Biochemist: The target is a bacterial DUF2281 domain-containing protein.

Target sequence: MPDTEEVLRKIFHQLPETQQQTLLDYAEFLSQRYATEAVPVAEYPLDISRPQEESVVKAVRRLSKKYPMLDSKKLFEKTSSFMMRNLIHGEESASLIDEMEVFFEEHYQAYRSERSKD

Starting nanobody, numbered sequentially: QVQLQESGGGLVQPGGSLRLSCAASGSTSSLWFEGWYRQVPGKERELVATINLNGGSFFADSARGRFTISRGNAKNTVYLQMNNLKPEDTAVYYCWSISWFGFFEETWGQGTQVTVSS

Predicted structure:
Amino acid sequence: MPDTEEVLRKIFHQLPETQQQTLLDYAEFLSQRYATEAVPVAEYPLDISRPQEESVVKAVRRLSKKYPMLDSKKLFEKTSSFMMRNLIHGEESASLIDEMEVFFEEHYQAYRSERSKD
Amino acid sequence: QVQLQESGGGLVQPGGSLRLSCAASGSTSSLWFEGWYRQVPGKERELVATINLNGGSFFADSARGRFTISRGNAKNTVYLQMNNLKPEDTAVYYCWSISWFGFFEETWGQGTQVTVSS
């Protein structure tokens, strides 16, 4: 199979300049997100308090920080759904944040379950 | 990084109209949501209207029926058309955006004053 790095380089050179910049922007995003994996991931949720008032956007970011062991890429579809329900469909923020807290905790418990298997 | 610049605020008589503009620059290919918040001194920022990449939109009850939100041809400018303005619409209006990158990173403009007075 072709070397992934060589494939990426070939694709980059075939793109127009504007799309080359878009690809670089995405690579920088991934690097910022995943380059910090050199730091050990916490095994337990961090002690981050829920503020009295909070937007759904801030709650998604807070909960992602509270549960760093959970793969945010796998959670993206559901967190995007919460955002749409608030920002486009007008569902109330506090209620949605309550649902998100349950969602993250449930995935944490699933994460713990998988790590305890032999 | 995204930068947002508002324009179009000012003084208007009750029943009048204003059109606010928000120009986005920087890494705009990653924008997902854009919209407008407003803040009366001493109160929390409140959502006025949102628009997503696909043209879906939402309006707070206070704005519904009087305000419209639209995107310019270049996709880097969002407009808030405010009609039948009332004294209670007096506030600082902030352009706001959410990017896909940075796990739903929020960006705020500097704000533009809208004053509706007799």

Structural biologist: All the structures and binding effects here are computed predictions, not measurements.

Biochemist: What does W32L+N54D+F104W do to the binder?

Structural biologist: This candidate scores above the start and becomes the current lead. In CDR3, Trp104 keeps phenylalanine's contacts with target Val60, Phe76 and Met83, reaches Ser80 and hydrogen-bonds to Thr79. The larger ring, with its NH donor, may explain the gain, though it isn't tested alone. Binder Leu32 gives up tryptophan's packing, and position 54 has no stable contact either way.

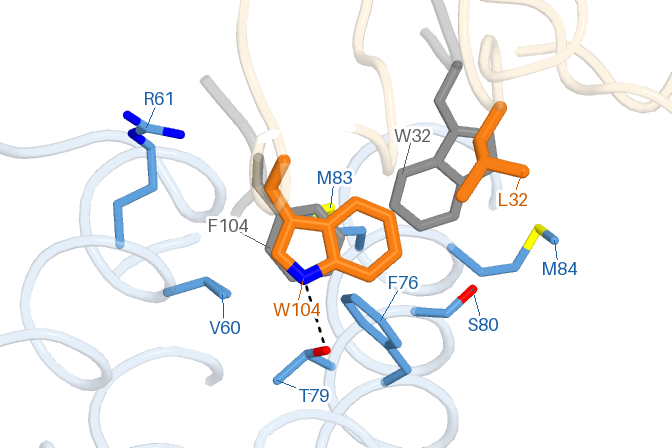
F104W and W32L, old side chains gray and new ones orange, with target residues including Phe76, Thr79 and Met83 in blue. Only one of the repeated predictions is pictured each time, with dashes for its possible hydrogen bonds; the text goes by what most predictions agree on, which may be fewer bonds.

Biochemist: How does G56T+G102S+F103P compare with that lead?

Structural biologist: Predicted binding is weaker. Thr56 gains packing against target Ile88, but binder positions 102 and 103 lose their backbone hydrogen bonds to target Arg61, and the ring's contacts with target Val60 and Ser64 disappear. Proline restricts the backbone and lacks an amide hydrogen, so it may suit this loop poorly.

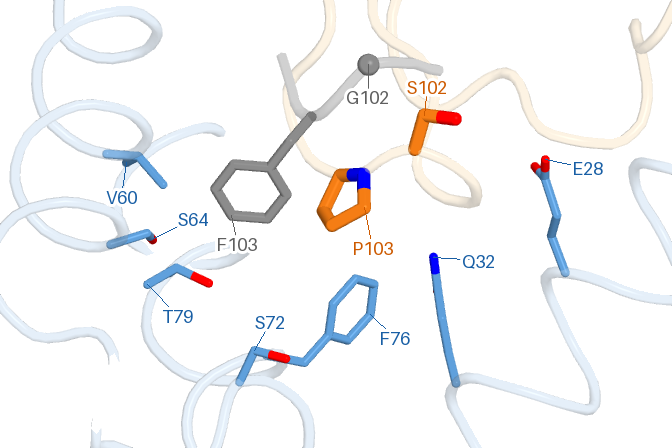
F103P and G102S near target Val60, Ser64 and Ser72.

Biochemist: And I98L alone?

Structural biologist: It is expected to help, and joins the current lead. Leu98 meets target Val57 and Met83, where isoleucine met only Val57. Isoleucine reaches Met83 in other candidates, though, so leucine's advantage may be a subtler fit to this hydrophobic patch.

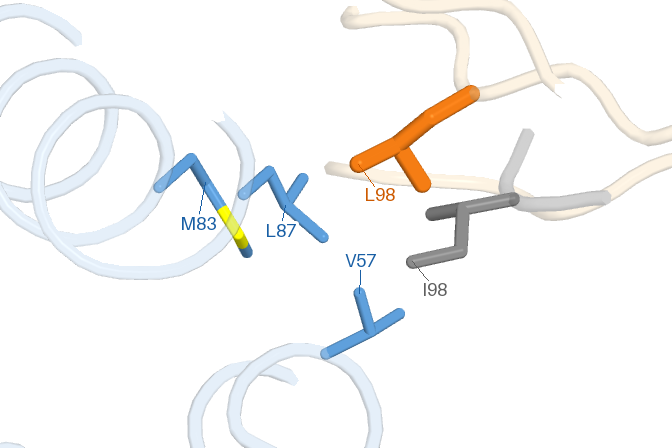
I98L beside target Val57, Met83 and Leu87.

Biochemist: What about N52F+F101G+F103L?

Structural biologist: It scores far below the current lead. Phe103 lies against target Val60, Ser64, Ser72 and Leu75 and bonds to Arg61, whereas leucine only grazes Arg61 and Ser72. Contacts at binder positions 52 and 101 are unchanged, making the lost ring the likeliest cause.

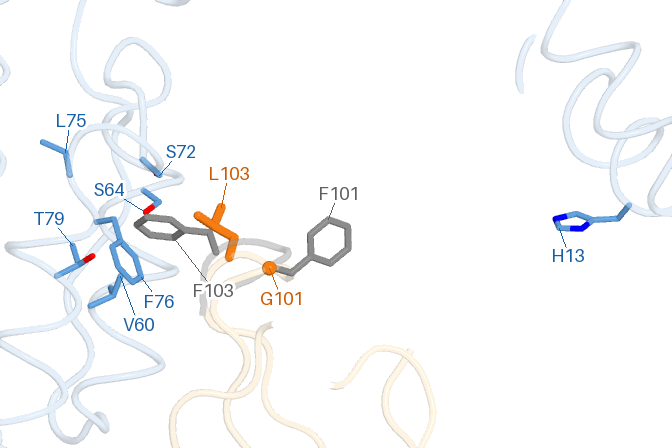
F103L and F101G with target Val60, Ser64, Ser72 and Leu75.

Biochemist: What happens with G56I?

Structural biologist: Predicted binding is about the same, so the lead stays. Isoleucine rests on target Ile88, which glycine only brushes, but the extra hydrophobic contact brings no evident benefit.

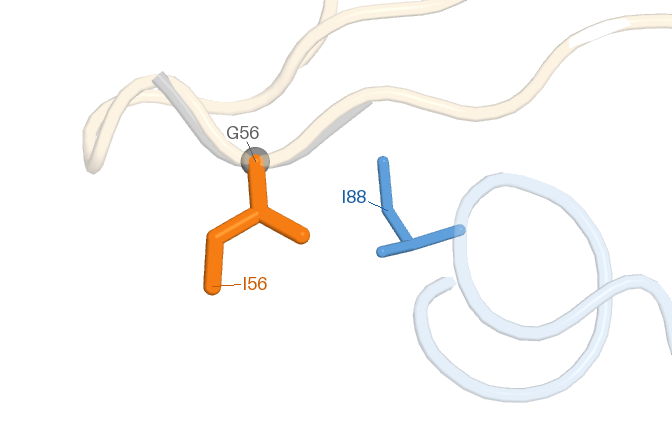
G56I beside target Ile88, with the old binder overlaid on the new pose.

Biochemist: How does L98Y+F101H+W104Y fare?

Structural biologist: The calculation disfavors it. Both tyrosines keep most of the earlier contacts, including the hydrogen bond from 104 to target Thr79, and His101 skims target Phe29. However, the binder shifts, losing both backbone bonds to target Arg61, while its Phe103 leaves target Val60 for Tyr26 and Phe29. That displacement may be the cost.

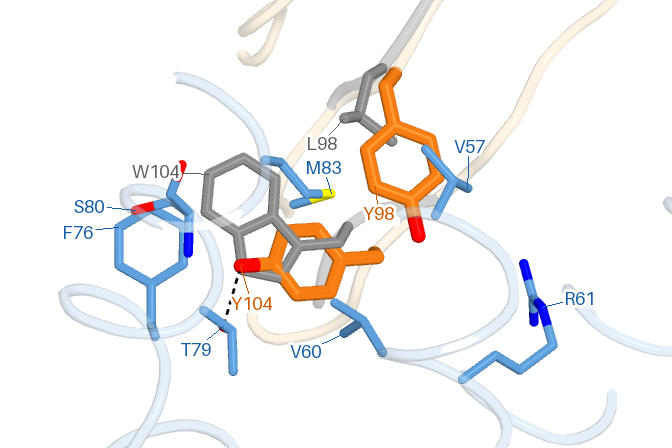
W104Y and L98Y near target Val57, Thr79 and Met83, with the old binder overlaid on the new pose.

Biochemist: And N52H+G55T+F58G, all in CDR2?

Structural biologist: It scores about level with the current lead and isn't kept. His52 retains asparagine's contacts with target Met84 and Ile88, and Thr55 just reaches Met84. Removing the binder's Phe58 ring sacrifices packing against target Ile88 and Gly90, which suggests that ring is dispensable.

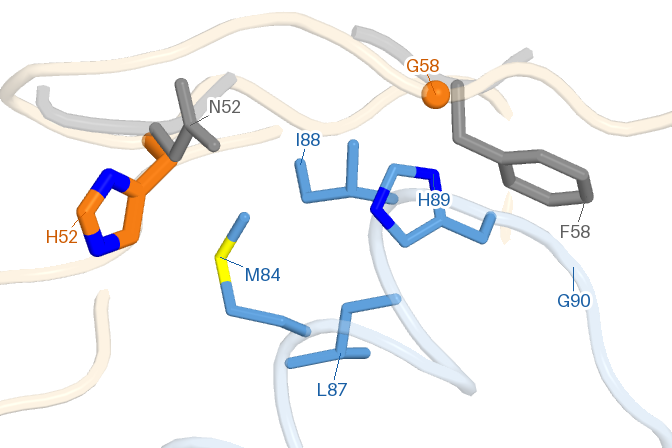
F58G and N52H with target Met84, Ile88 and Gly90.

Biochemist: What comes of F33L+F58L+E105G?

Structural biologist: Predicted binding is much weaker. In CDR1, Leu33 keeps target Met84, Leu87 and Ile88 but loses Met83, and binder Phe103 loses target Ser72. Leu58 still packs, and position 105 remains marginal. Position 33 may need the larger ring, but these modest changes don't fully explain the drop.

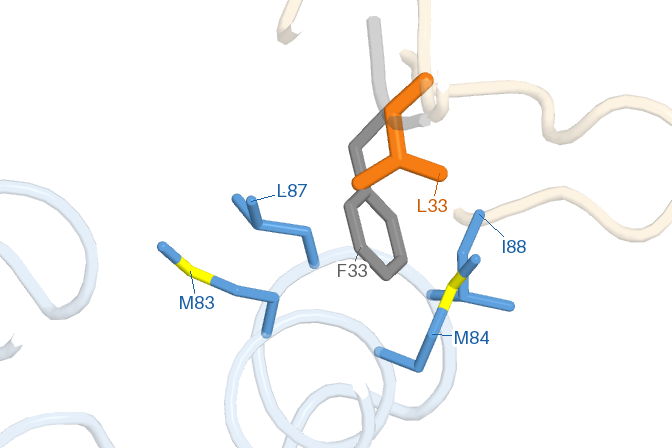
F33L against target Met83, Met84, Leu87 and Ile88.

Biochemist: What about N52T+W100F+G102D?

Structural biologist: By the model, it is far less likely to bind. The contacts don't show why: Thr52 and Phe100 keep their predecessors' partners, while Asp102 retains the backbone bond to target Arg61 and adds a salt bridge to target Arg9.

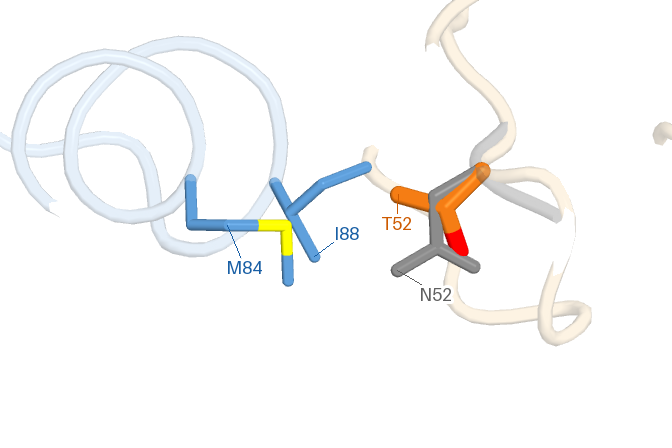
N52T near target Met84 and Ile88, with the old binder overlaid on the new pose.

Biochemist: And the single replacement G55S?

Structural biologist: The prediction is essentially unchanged, and the lead stays. Neither glycine nor serine makes a lasting contact with the target here.

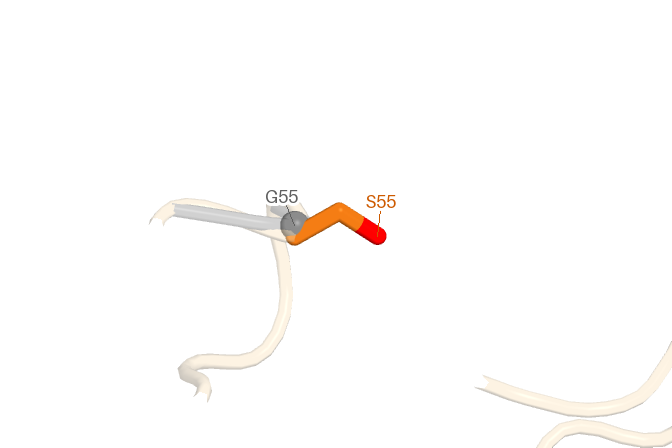
G55S, with the old binder overlaid on the new pose and no target residue near enough to draw.

Biochemist: How does F58Y+L98R+F103D do?

Structural biologist: It is strongly disfavored. The model cannot place the binder reliably, so there are no new contacts to interpret. Plausibly, charges are poor substitutes for Leu98 and Phe103, which face hydrophobic target residues such as Val57 and Val60.

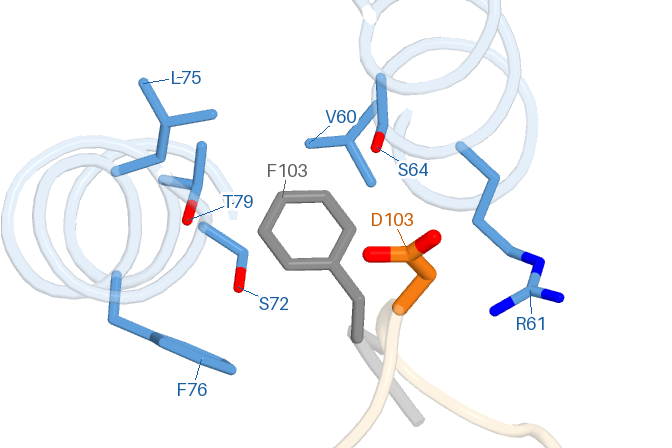
F103D overlaid on the earlier design's pose, near target Val60, Arg61 and Leu75.

Biochemist: And F58I+G102Y+F103L?

Structural biologist: This scores far below the current lead, again without a trustworthy binding geometry. Adding bulk at binder Gly102 while removing the neighboring ring could disrupt the segment that holds target Arg61.

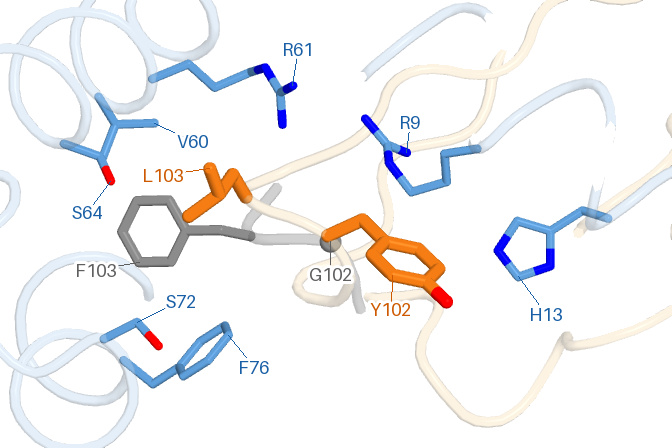
F103L and G102Y overlaid on the earlier design's pose, near target Val60, Arg61 and Ser64.

Biochemist: What does W96Y+G102E+F103I do?

Structural biologist: It is expected to hurt. Tyr96 still meets target Leu87, but the binder moves: Glu102 forms a salt bridge with target Lys73, and Ile103 lies against target Asp25, Tyr26 and Arg61. These contacts apparently don't repay the lost backbone bonds to Arg61, or the lost bond from binder Thr50 to target Leu87.

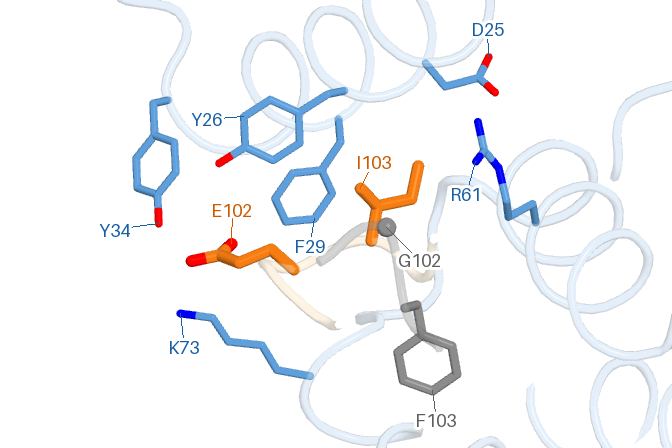
F103I and G102E near target Tyr26, Arg61 and Lys73, with the old binder overlaid on the new pose.

Biochemist: How about L98I+F101L+F103M?

Structural biologist: Predicted binding is weaker. Ile98 keeps leucine's partners, and Leu101 gains target Glu28 and Gln32. Met103 preserves the backbone bond to target Arg61 but loses phenylalanine's packing, suggesting that a flexible hydrophobic chain cannot stand in for the ring.

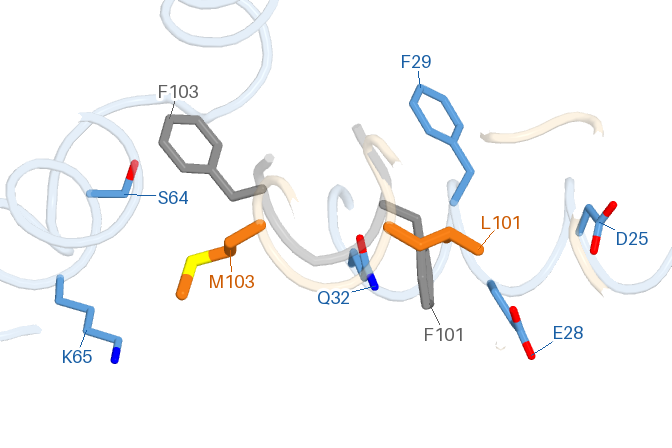
F103M and F101L near target Glu28, Gln32 and Ser64, with the old binder overlaid on the new pose.

Biochemist: And F58G+G102T+F103L?

Structural biologist: The calculation strongly disfavors it. The pose changes, Thr102 loses glycine's bond to target Arg61, and Leu103 keeps its own bond but not the ring's packing. Binder Trp104 also loses its bond to target Thr79. Gly58 sheds packing too, but is tolerated in an earlier candidate, so suspicion falls on the CDR3 replacements.

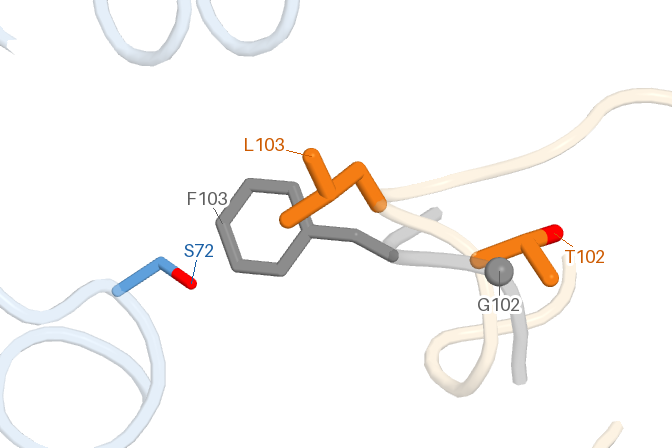
F103L and G102T near target Ser72, with the old binder overlaid on the new pose.

Biochemist: What happens with G56I+F58G+F101E?

Structural biologist: Predicted binding is stronger, and this becomes the current lead. The contacts offer no clear reason. Ile56 only brushes target Ile88, Gly58 gives up the ring's packing, and binder Asn52 loses Ile88. Glu101, like the phenylalanine before it, has no stable partner. G56I alone is neutral, and no single replacement can take the credit.

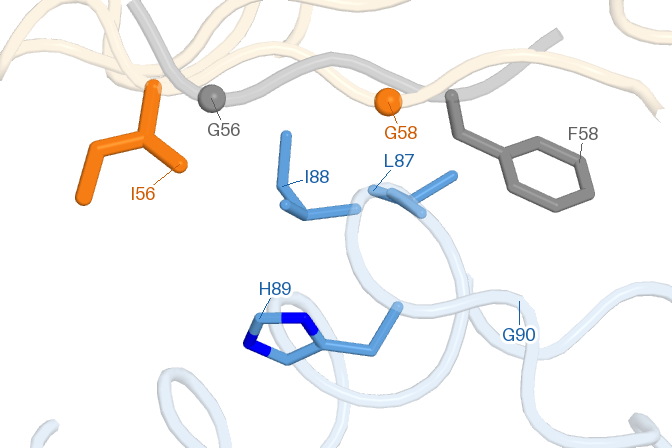
F58G and G56I beside target Leu87, Ile88, His89 and Gly90.

Biochemist: How does T50V+W96F+L98I compare?

Structural biologist: It scores far below the new lead. Valine lacks the hydroxyl with which Thr50 can bond to the backbone of target Leu87, and Phe96 loses tryptophan's packing on that same residue. Ile98 keeps its partners, but the bonds from binder Gly102 to target Arg61 and binder Trp104 to target Thr79 vanish. A looser hold on Leu87 probably contributes.

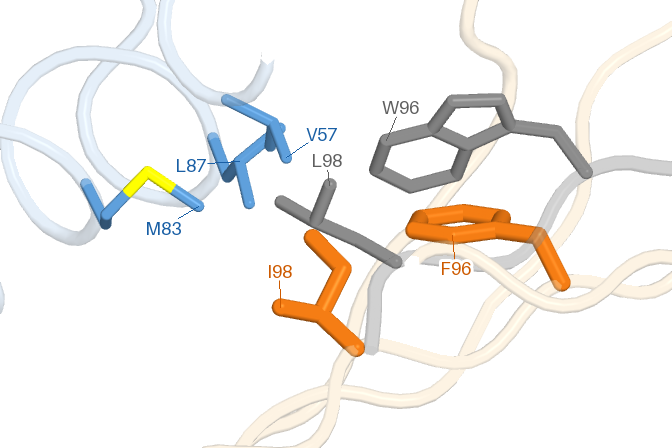
L98I and W96F with target Val57, Met83 and Leu87.

Biochemist: And N52Y+L98E+G102Y?

Structural biologist: By the model, it is much less likely to bind, and no dependable pose emerges. A carboxylate facing target Val57 and Met83, or a bulky ring replacing binder Gly102, could each be responsible.

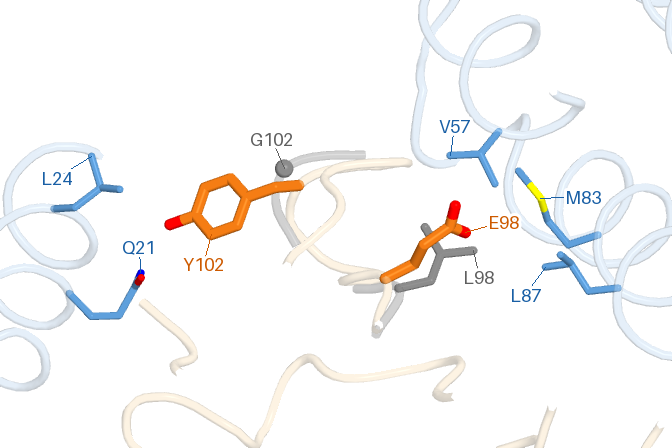
L98E and G102Y overlaid on the earlier design's pose, with target Val57, Met83 and Leu87.

Biochemist: Which design comes out best overall?

Structural biologist: The one carrying W32L+N54D+G56I+F58G+I98L+F101E+F104W. It scores far above the start, with a confidently predicted interface.

Its sequence is: QVQLQESGGGLVQPGGSLRLSCAASGSTSSLLFEGWYRQVPGKERELVATINLDGISGFADSARGRFTISRGNAKNTVYLQMNNLKPEDTAVYYCWSLSWEGFWEETWGQGTQVTVSS

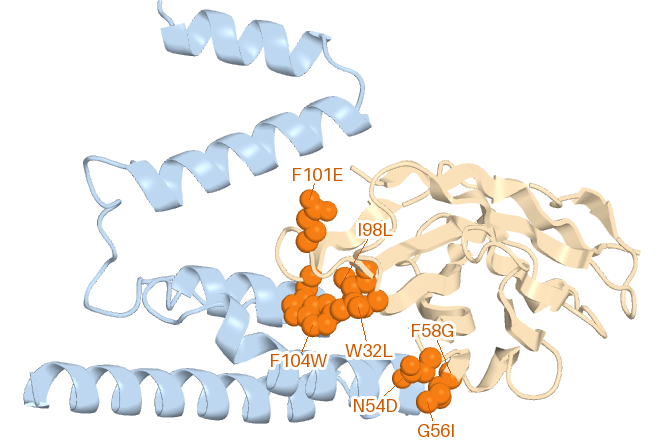
The final complex, with the target pale blue, the binder pale orange and side chains that differ from the start as orange spheres.

Biochemist: So what does this target want from a binder?

Structural biologist: The predictions favor hydrophobic coverage of its helices, secured by hydrogen bonds. In CDR3, that means leucine at 98 against target Val57 and Met83, phenylalanine at 103 against target Val60, Ser64, Ser72 and Leu75, and tryptophan at 104 spanning target Phe76 and Met83 while bonding to Thr79. Binder Gly102 and Phe103 hold target Arg61 through backbone bonds, and binder Trp100 covers target Ser72 and Phe76.

Around target Leu87, they favor keeping the binder's aromatic Phe33 and Trp96 and the hydroxyl of Thr50. Binder positions 55, 56, 58 and 101 appear more forgiving.

They disfavor charge at 98 and every candidate that replaces Gly102 or Phe103, even when a new salt bridge forms. Those replacements always come with others, so the individual blame is inferred; only leucine over isoleucine at 98 is a predicted gain seen in isolation.